The target was a glycerophosphodiester phosphodiesterase from Clostridium: MNILNIAHRGYSGKFDENTMIAFKKAIEYGADGIETDIQLSKDGVPVIIHDETLDRTTNGQGFVKDFTFDELKVFRTKSVGQVKELKKDVESNYTLEEIEHFNNNDGEEIPALEELLKLVAESDLKLLNLELKNSIVEYEGMEEKVLDMILKYGLMDRVIISTFNHLSLVKVRKLDSEIKLGALTETTLANVPRYLNDIKVQCYHPYFPSILNEEYMKEIKSGGIMVNPYTINTKDHMLKVIKAGVDCIITNEVELLNSILK

The starting binder was a nanobody: EVQLVESGGGLVQPGGSLRLSCAASGFSIHHYAMAWFRQAPGKEREFVAESGRFGSTYYGASVVGRFTMSRDDSKNTVYLQMNSLRAEDTAVYYCAAQQYGNASGEYQYWGQGTLVTVSS

Modelled complex:
Amino acid sequence: MNILNIAHRGYSGKFDENTMIAFKKAIEYGADGIETDIQLSKDGVPVIIHDETLDRTTNGQGFVKDFTFDELKVFRTKSVGQVKELKKDVESNYTLEEIEHFNNNDGEEIPALEELLKLVAESDLKLLNLELKNSIVEYEGMEEKVLDMILKYGLMDRVIISTFNHLSLVKVRKLDSEIKLGALTETTLANVPRYLNDIKVQCYHPYFPSILNEEYMKEIKSGGIMVNPYTINTKDHMLKVIKAGVDCIITNEVELLNSILK
Amino acid sequence: EVQLVESGGGLVQPGGSLRLSCAASGFSIHHYAMAWFRQAPGKEREFVAESGRFGSTYYGASVVGRFTMSRDDSKNTVYLQMNSLRAEDTAVYYCAAQQYGNASGEYQYWGQGTLVTVSS
Repeated sequence: MNILNIAHRGYSGKFDENTMIAFKKAIEYGADGIETDIQLSKDGVPVIIHDETLDRTTNGQGFVKDFTFDELKVFRTKSVGQVKELKKDVESNYTLEEIEHFNNNDGEEIPALEELLKLVAESDLKLLNLELKNSIVEYEGMEEKVLDMILKYGLMDRVIISTFNHLSLVKVRKLDSEIKLGALTETTLANVPRYLNDIKVQCYHPYFPSILNEEYMKEIKSGGIMVNPYTINTKDHMLKVIKAGVDCIITNEVELLNSILK
Repeated sequence: EVQLVESGGGLVQPGGSLRLSCAASGFSIHHYAMAWFRQAPGKEREFVAESGRFGSTYYGASVVGRFTMSRDDSKNTVYLQMNSLRAEDTAVYYCAAQQYGNASGEYQYWGQGTLVTVSS
């Protein structure tokens, strides 16, 4: 059983989500892949940030789409959730090199997609899952821009493009017949193999509780579908999805998952 | 032999328009990201526009909204439509090609350039 460890927004259980340090540390700590989120700046640059707005994870406010990339580069991340708690005692929770990084930097920049693609192209990382954040904001030309950038770095064979906007997957398939696509859902979707075959999508990216049903998973697996649930962050949930026979586990907890899979 | 040959440069008044072409030979542009750069006298070369196989376009901040790049892979040619021209657009315009799968980000082929002069 060769289940892949996919770092959700990079190693986001320990470092600020969707930052270059989180991606570099995901690779350093042995993740098999990285999952991340793509928005467009006002001037059409693909950038890496989960929310449509800057407010939760940065010192900025407002919609990402309303800023040029040069303007976005001015903002810095702020630590939230678990990472904020861990940074209260850096000496206990981080290496000396990591502490030095935090001391030399006042938060992290919002990355361009191109920075991540260059990092991955120079590495042995097996898989890069790019989520298009085009369900709330409609980004004209996003699919073309992302596809061309993946091609530029020779990464077409190592990428899955995923989105909650399944019409965008249909569009990507019209542009390219071979790139792997992932259908993201929060709902328990009926007839998954037939649906995905009809839209020529290879991967199912469900919110994980639905695939803990053995009969449901058996049906999905019989269709040759890759099943890549999100977001699995506890040992208990990791064991359950491993037993269900998933292909990838999308997690904030790179090291915890590796301690289980190895 | 690989060649990129630009054409369509010339003298134009401020506010006017001009259309540049770049014909490629010796390779298929289908396998390349195609770009336009420009260089004014005494200045560094500046990125103008790029167009990819899947129809993406990217523009430099100084030209976005005024210039439109297109490509026609069947004719092995790229174009730059320049509208609302300004004196600061005066430069030699170069066509360039970057082979896909090159992590360096460098352009391997360059044309000899075509001069655009914007003057009243």

The site centred on the target helix carrying Glu144, Lys145, Asp148, Leu151 and Lys152. The binder's CDR2 loop lay against this helix, while CDR3 met its end. Numbering runs sequentially along each chain and follows no antibody scheme. All structures and outcomes here were computed, not measured.

## Mutant 1: positions 53 and 103

With p.Arg53Tyr + p.Ala103Pro on the binder, predicted binding rose. Like arginine, Tyr53 touched target Leu151 and made a backbone hydrogen bond to target Asp148. Pro103 in CDR3 only grazed the target, as alanine had, and framework Val64 gained contact with target Asp43. Neither mutation could be credited alone, and the pair became the working design.

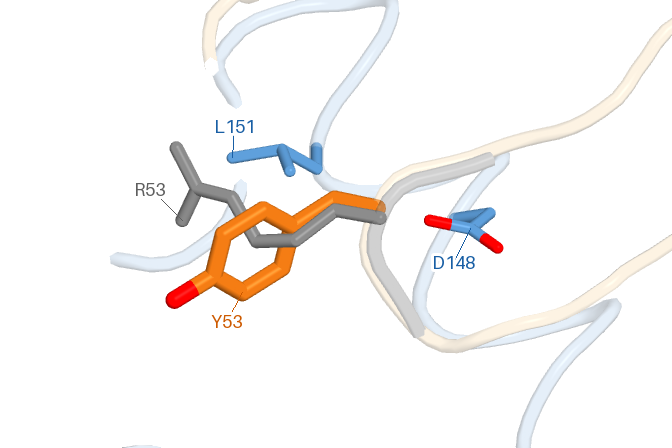
The p.Arg53Tyr mutation beside target Asp148 and Leu151, with the old side chain gray, the new one orange and target residues blue. Here and below, any dashes link polar atoms that lie close in one sampled model; the text goes by what most predictions agree on, which may be fewer bonds.

## Mutant 2: position 58

In the model, p.Tyr58Met left the binder about as sticky as the working design. Tyr58 in CDR2 had rested on target Pro46, Lys145 and Met149 and hydrogen-bonded to the Lys145 backbone. Methionine reached only target Val45 and Pro46, suggesting that the tyrosine's hydrogen bond was dispensable. The mutation was set aside.

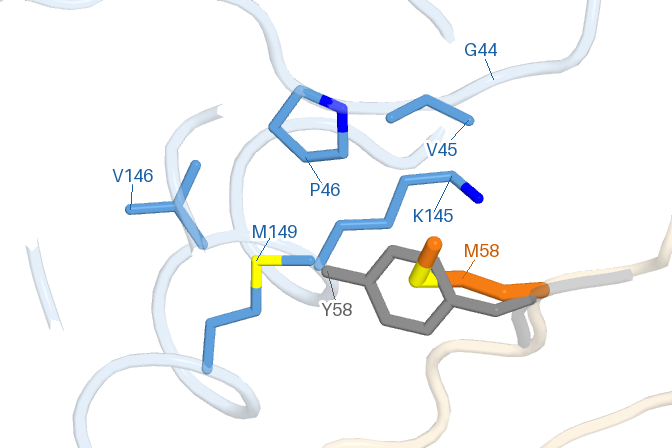
The p.Tyr58Met mutation among target Val45, Pro46, Lys145 and Met149.

## Mutant 3: positions 100 and 102

Upon p.Tyr100Glu + p.Asn102Tyr, the complex was predicted to form far less readily. Glu100 still touched target Leu151, but Tyr102 made no lasting contact, and the backbone hydrogen bonds from binder positions 101 and 102 to target Lys152 disappeared. CDR3 had probably loosened its hold on the helix end. Both mutations were dropped.

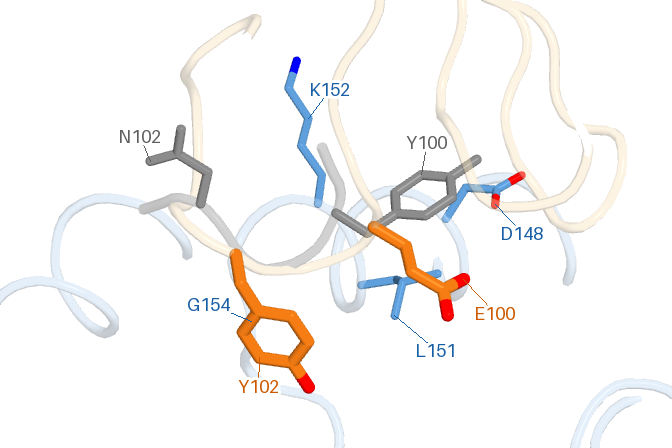
The p.Tyr100Glu + p.Asn102Tyr mutations near target Asp148, Leu151, Lys152 and Gly154.

## Mutant 4: position 53

Incorporating p.Tyr53Glu sharply reduced computed affinity. Glutamate kept the tyrosine's contacts, but binder Phe54 lost target Met156, and binder Val64 lost target Asp43. Removing the ring and placing a negative charge near target Asp148 may both have hurt. Tyr53 stayed.

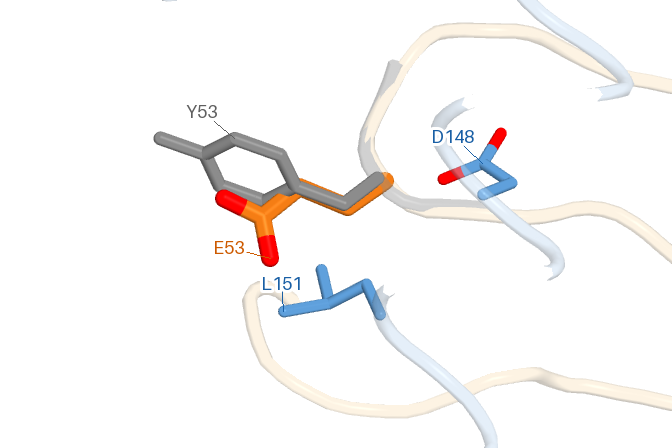
The p.Tyr53Glu mutation beside target Asp148 and Leu151.

## Mutant 5: positions 28 and 53

The computed verdict on p.Ser28Thr + p.Tyr53Leu was strongly detrimental. Position 28 in CDR1 had no stable contact before or after. Leu53 preserved the contacts with target Asp148 and Leu151, though binder Phe54 again lost target Met156. Hydrophobicity alone may not suffice at position 53, but the paired change left that uncertain. Neither mutation was kept.

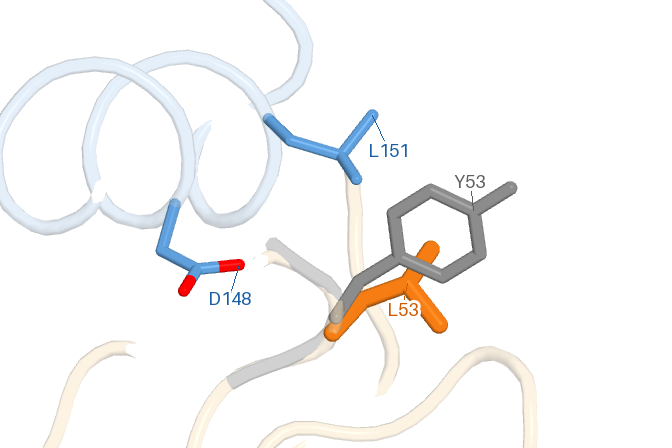
The p.Tyr53Leu mutation beside target Asp148 and Leu151.

## Mutant 6: position 98

With p.Gln98Val, predicted binding went up. Gln98 in CDR3 had leaned on target Lys152, which the shorter valine hardly reached, and binder Gly55 lost a backbone hydrogen bond to target Asp148. These contacts did not explain the gain. Val98 joined the working design.

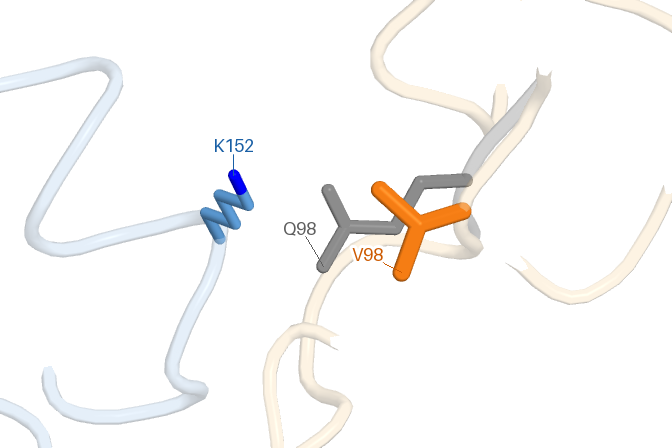
The p.Gln98Val mutation next to target Lys152.

## Mutant 7: positions 53, 54, 58 and 100

In the model, p.Tyr53Asn + p.Phe54Ile + p.Tyr58Trp + p.Tyr100Phe rendered the binder far less sticky. The complex could not be placed reliably, so the new contacts were unknown. The original aromatics had covered much of the site, with Phe54 nestled among target Leu147, Leu151, Met156 and Leu175. No single mutation could be blamed, and all were discarded.

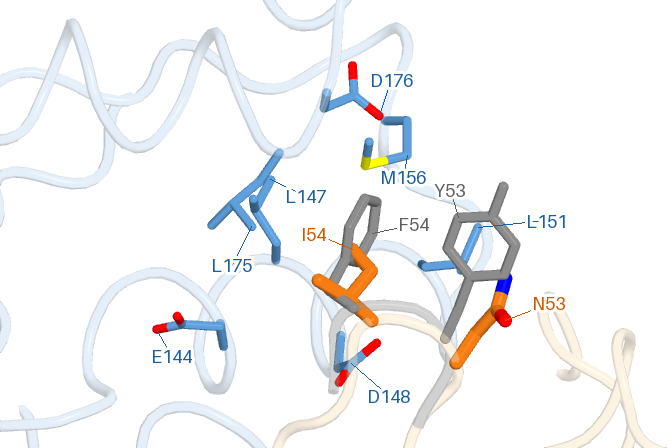
The p.Tyr53Asn + p.Phe54Ile mutations with target Leu147, Asp148, Leu151, Met156 and Leu175.

## Mutant 8: position 53

After p.Tyr53Phe, the complex was expected to form about as readily as before. Phenylalanine retained the contacts with target Asp148 and Leu151. Given how glutamate and the leucine-containing mutant had fared, this suggested that the ring mattered more than its hydroxyl. The working design kept tyrosine.

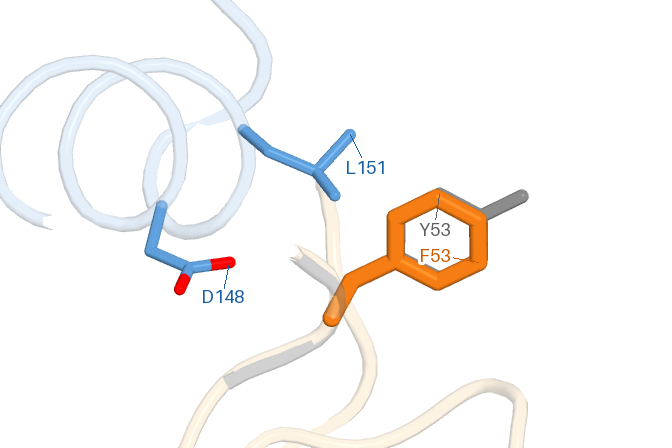
The p.Tyr53Phe mutation beside target Asp148 and Leu151.

## Mutant 9: positions 28, 31, 58 and 99

Incorporating p.Ser28Thr + p.His31Asp + p.Tyr58Met + p.Gln99Lys boosted predicted affinity. Before and after, CDR1 positions 28 and 31 made no persistent contact, and CDR3 position 99 only brushed target Lys152. Met58 gave up the tyrosine's hydrogen bond but covered target Val45 as well as Pro46, Lys145 and Met149, a largely nonpolar patch suited to a flexible, greasy side chain. Binder Glu50 also gained packing against target Lys152.

Methionine alone had made little difference earlier, so the gain could not be assigned to it. All four mutations entered the working design.

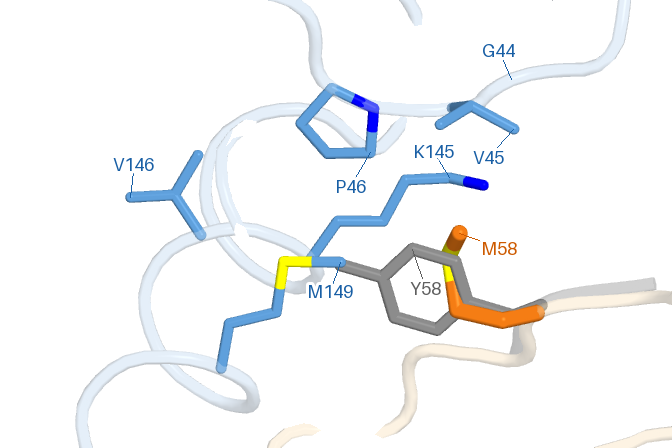
The p.Tyr58Met mutation with target Val45, Pro46, Lys145 and Met149.

## Mutant 10: position 101

The prediction for p.Gly101Leu came out strongly detrimental. Leucine kept the glycine's main-chain hydrogen bonds to target Leu151 and Lys152 and even added contact with target Gly154, so the contacts did not account for the loss. Perhaps this part of CDR3 needs a backbone shape that glycine adopts more easily. Gly101 stayed.

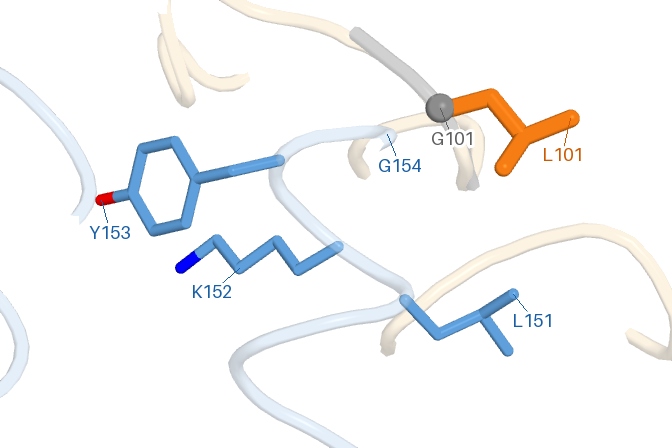
The p.Gly101Leu mutation near target Leu151, Lys152, Tyr153 and Gly154.

## Mutant 11: position 54

With p.Phe54Tyr, modelled binding was essentially flat. The CDR2 ring stayed in its pocket, gaining a hydrogen bond to target Asp176 and losing contact with target Met156. These changes may have offset each other, and Phe54 was retained.

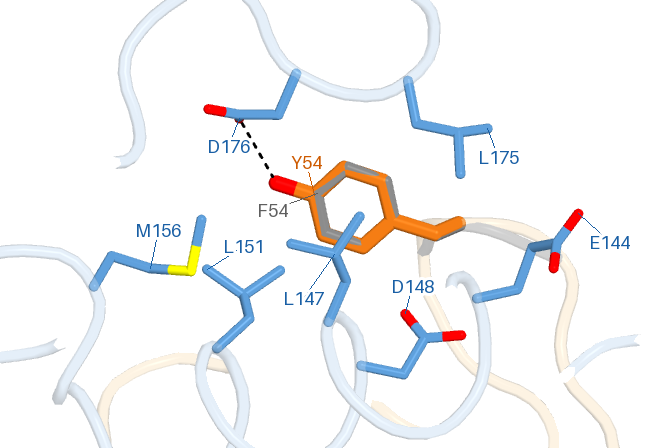
The p.Phe54Tyr mutation among target Leu147, Leu151, Met156, Leu175 and Asp176.

## Mutant 12: positions 50 and 100

The pair p.Glu50Leu + p.Tyr100Arg was predicted to make the binder much less sticky. Glu50 in CDR2 had formed a salt bridge with target Lys152, whereas leucine found no steady partner. Arg100 still touched target Leu151 and added a salt bridge to target Asp176. The new bridge may have been a poor substitute for the old, though losing the Tyr100 ring could also have contributed. Both mutations were dropped.

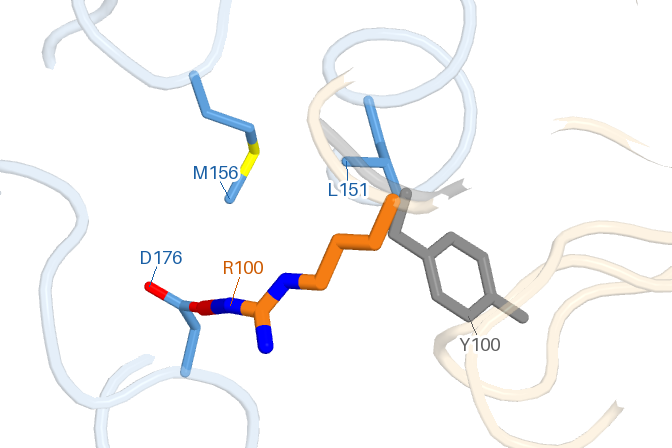
The p.Tyr100Arg mutation near target Leu151, Met156 and Asp176, with the old binder laid onto the new pose.

## Mutant 13: position 56

Upon p.Ser56Tyr, the modelled complex formed far less readily. Ser56 in CDR2 had hydrogen-bonded to target Asp148 through both backbone and side chain. Tyrosine lost those bonds and lay against target Gly141, Glu144 and Lys145, while binder Phe54 and Met58 each lost some packing. The ring was probably too bulky for this snug position, and serine stayed.

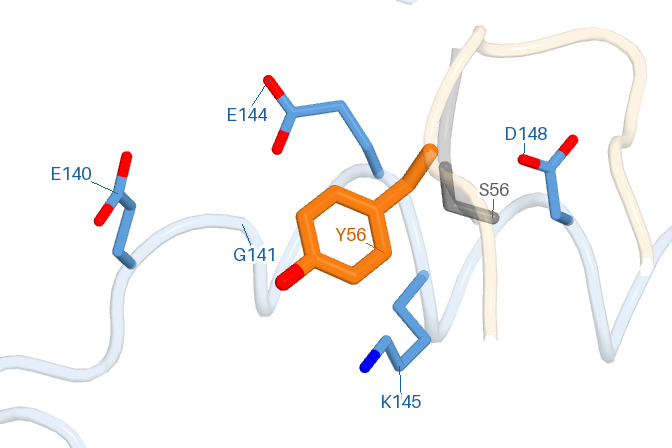
The p.Ser56Tyr mutation beside target Gly141, Glu144, Lys145 and Asp148.

## Mutant 14: position 52

Introducing p.Gly52Asp greatly reduced predicted affinity. Gly52 in CDR2 had just skimmed target Asp148, and the mutant gave no trustworthy bound structure. Aspartate may have crowded the helix and repelled that acidic residue. It was not adopted.

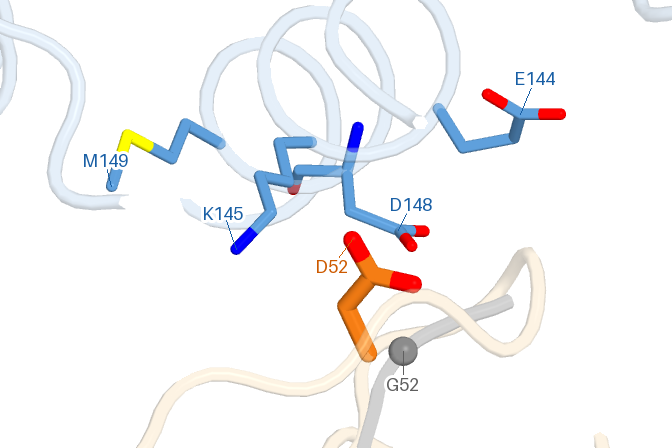
The p.Gly52Asp mutant laid onto the earlier pose, near target Glu144, Lys145, Asp148 and Met149.

## What this target wants

The best design was mutant 9, carrying p.Ser28Thr + p.His31Asp + p.Arg53Tyr + p.Tyr58Met + p.Gln98Val + p.Gln99Lys + p.Ala103Pro. Its interface was confidently modelled, and it was predicted to bind far better than the start.

Its sequence was: EVQLVESGGGLVQPGGSLRLSCAASGFTIHDYAMAWFRQAPGKEREFVAESGYFGSTMYGASVVGRFTMSRDDSKNTVYLQMNSLRAEDTAVYYCAAVKYGNPSGEYQYWGQGTLVTVSS

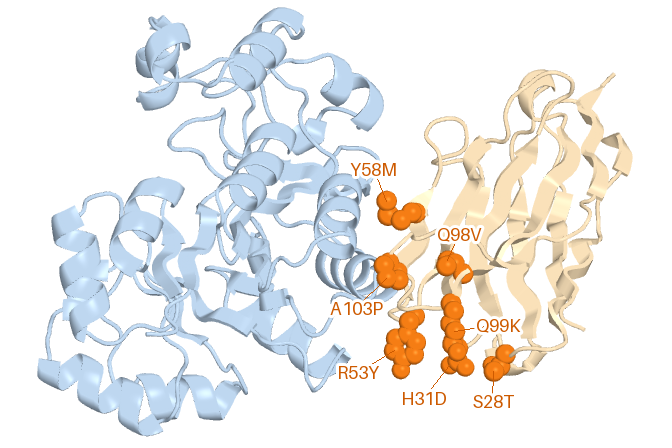
The final complex, with the target pale blue, the binder pale orange and side chains that differ from the start as orange spheres.

The predictions favored a CDR2 fitted closely around target Asp148: glycine at binder position 52, tyrosine or phenylalanine at 53 and 54, and a small, hydrogen-bonding serine at 56. Alongside these, binder Glu50 paired with target Lys152, the binder Thr57 backbone held target Lys145, and methionine or tyrosine at 58 covered the patch around target Pro46.

In CDR3, they favored valine over glutamine at 98, Tyr100 against target Leu151, and Gly101 and Asn102 bonding to the backbone at the helix end. They argued against acidic residues at binder positions 52 and 53, and against bulk at 56 or 101. Replacing binder Glu50, Tyr100 or Asn102 also looked risky, although these were only changed in combination with other mutations.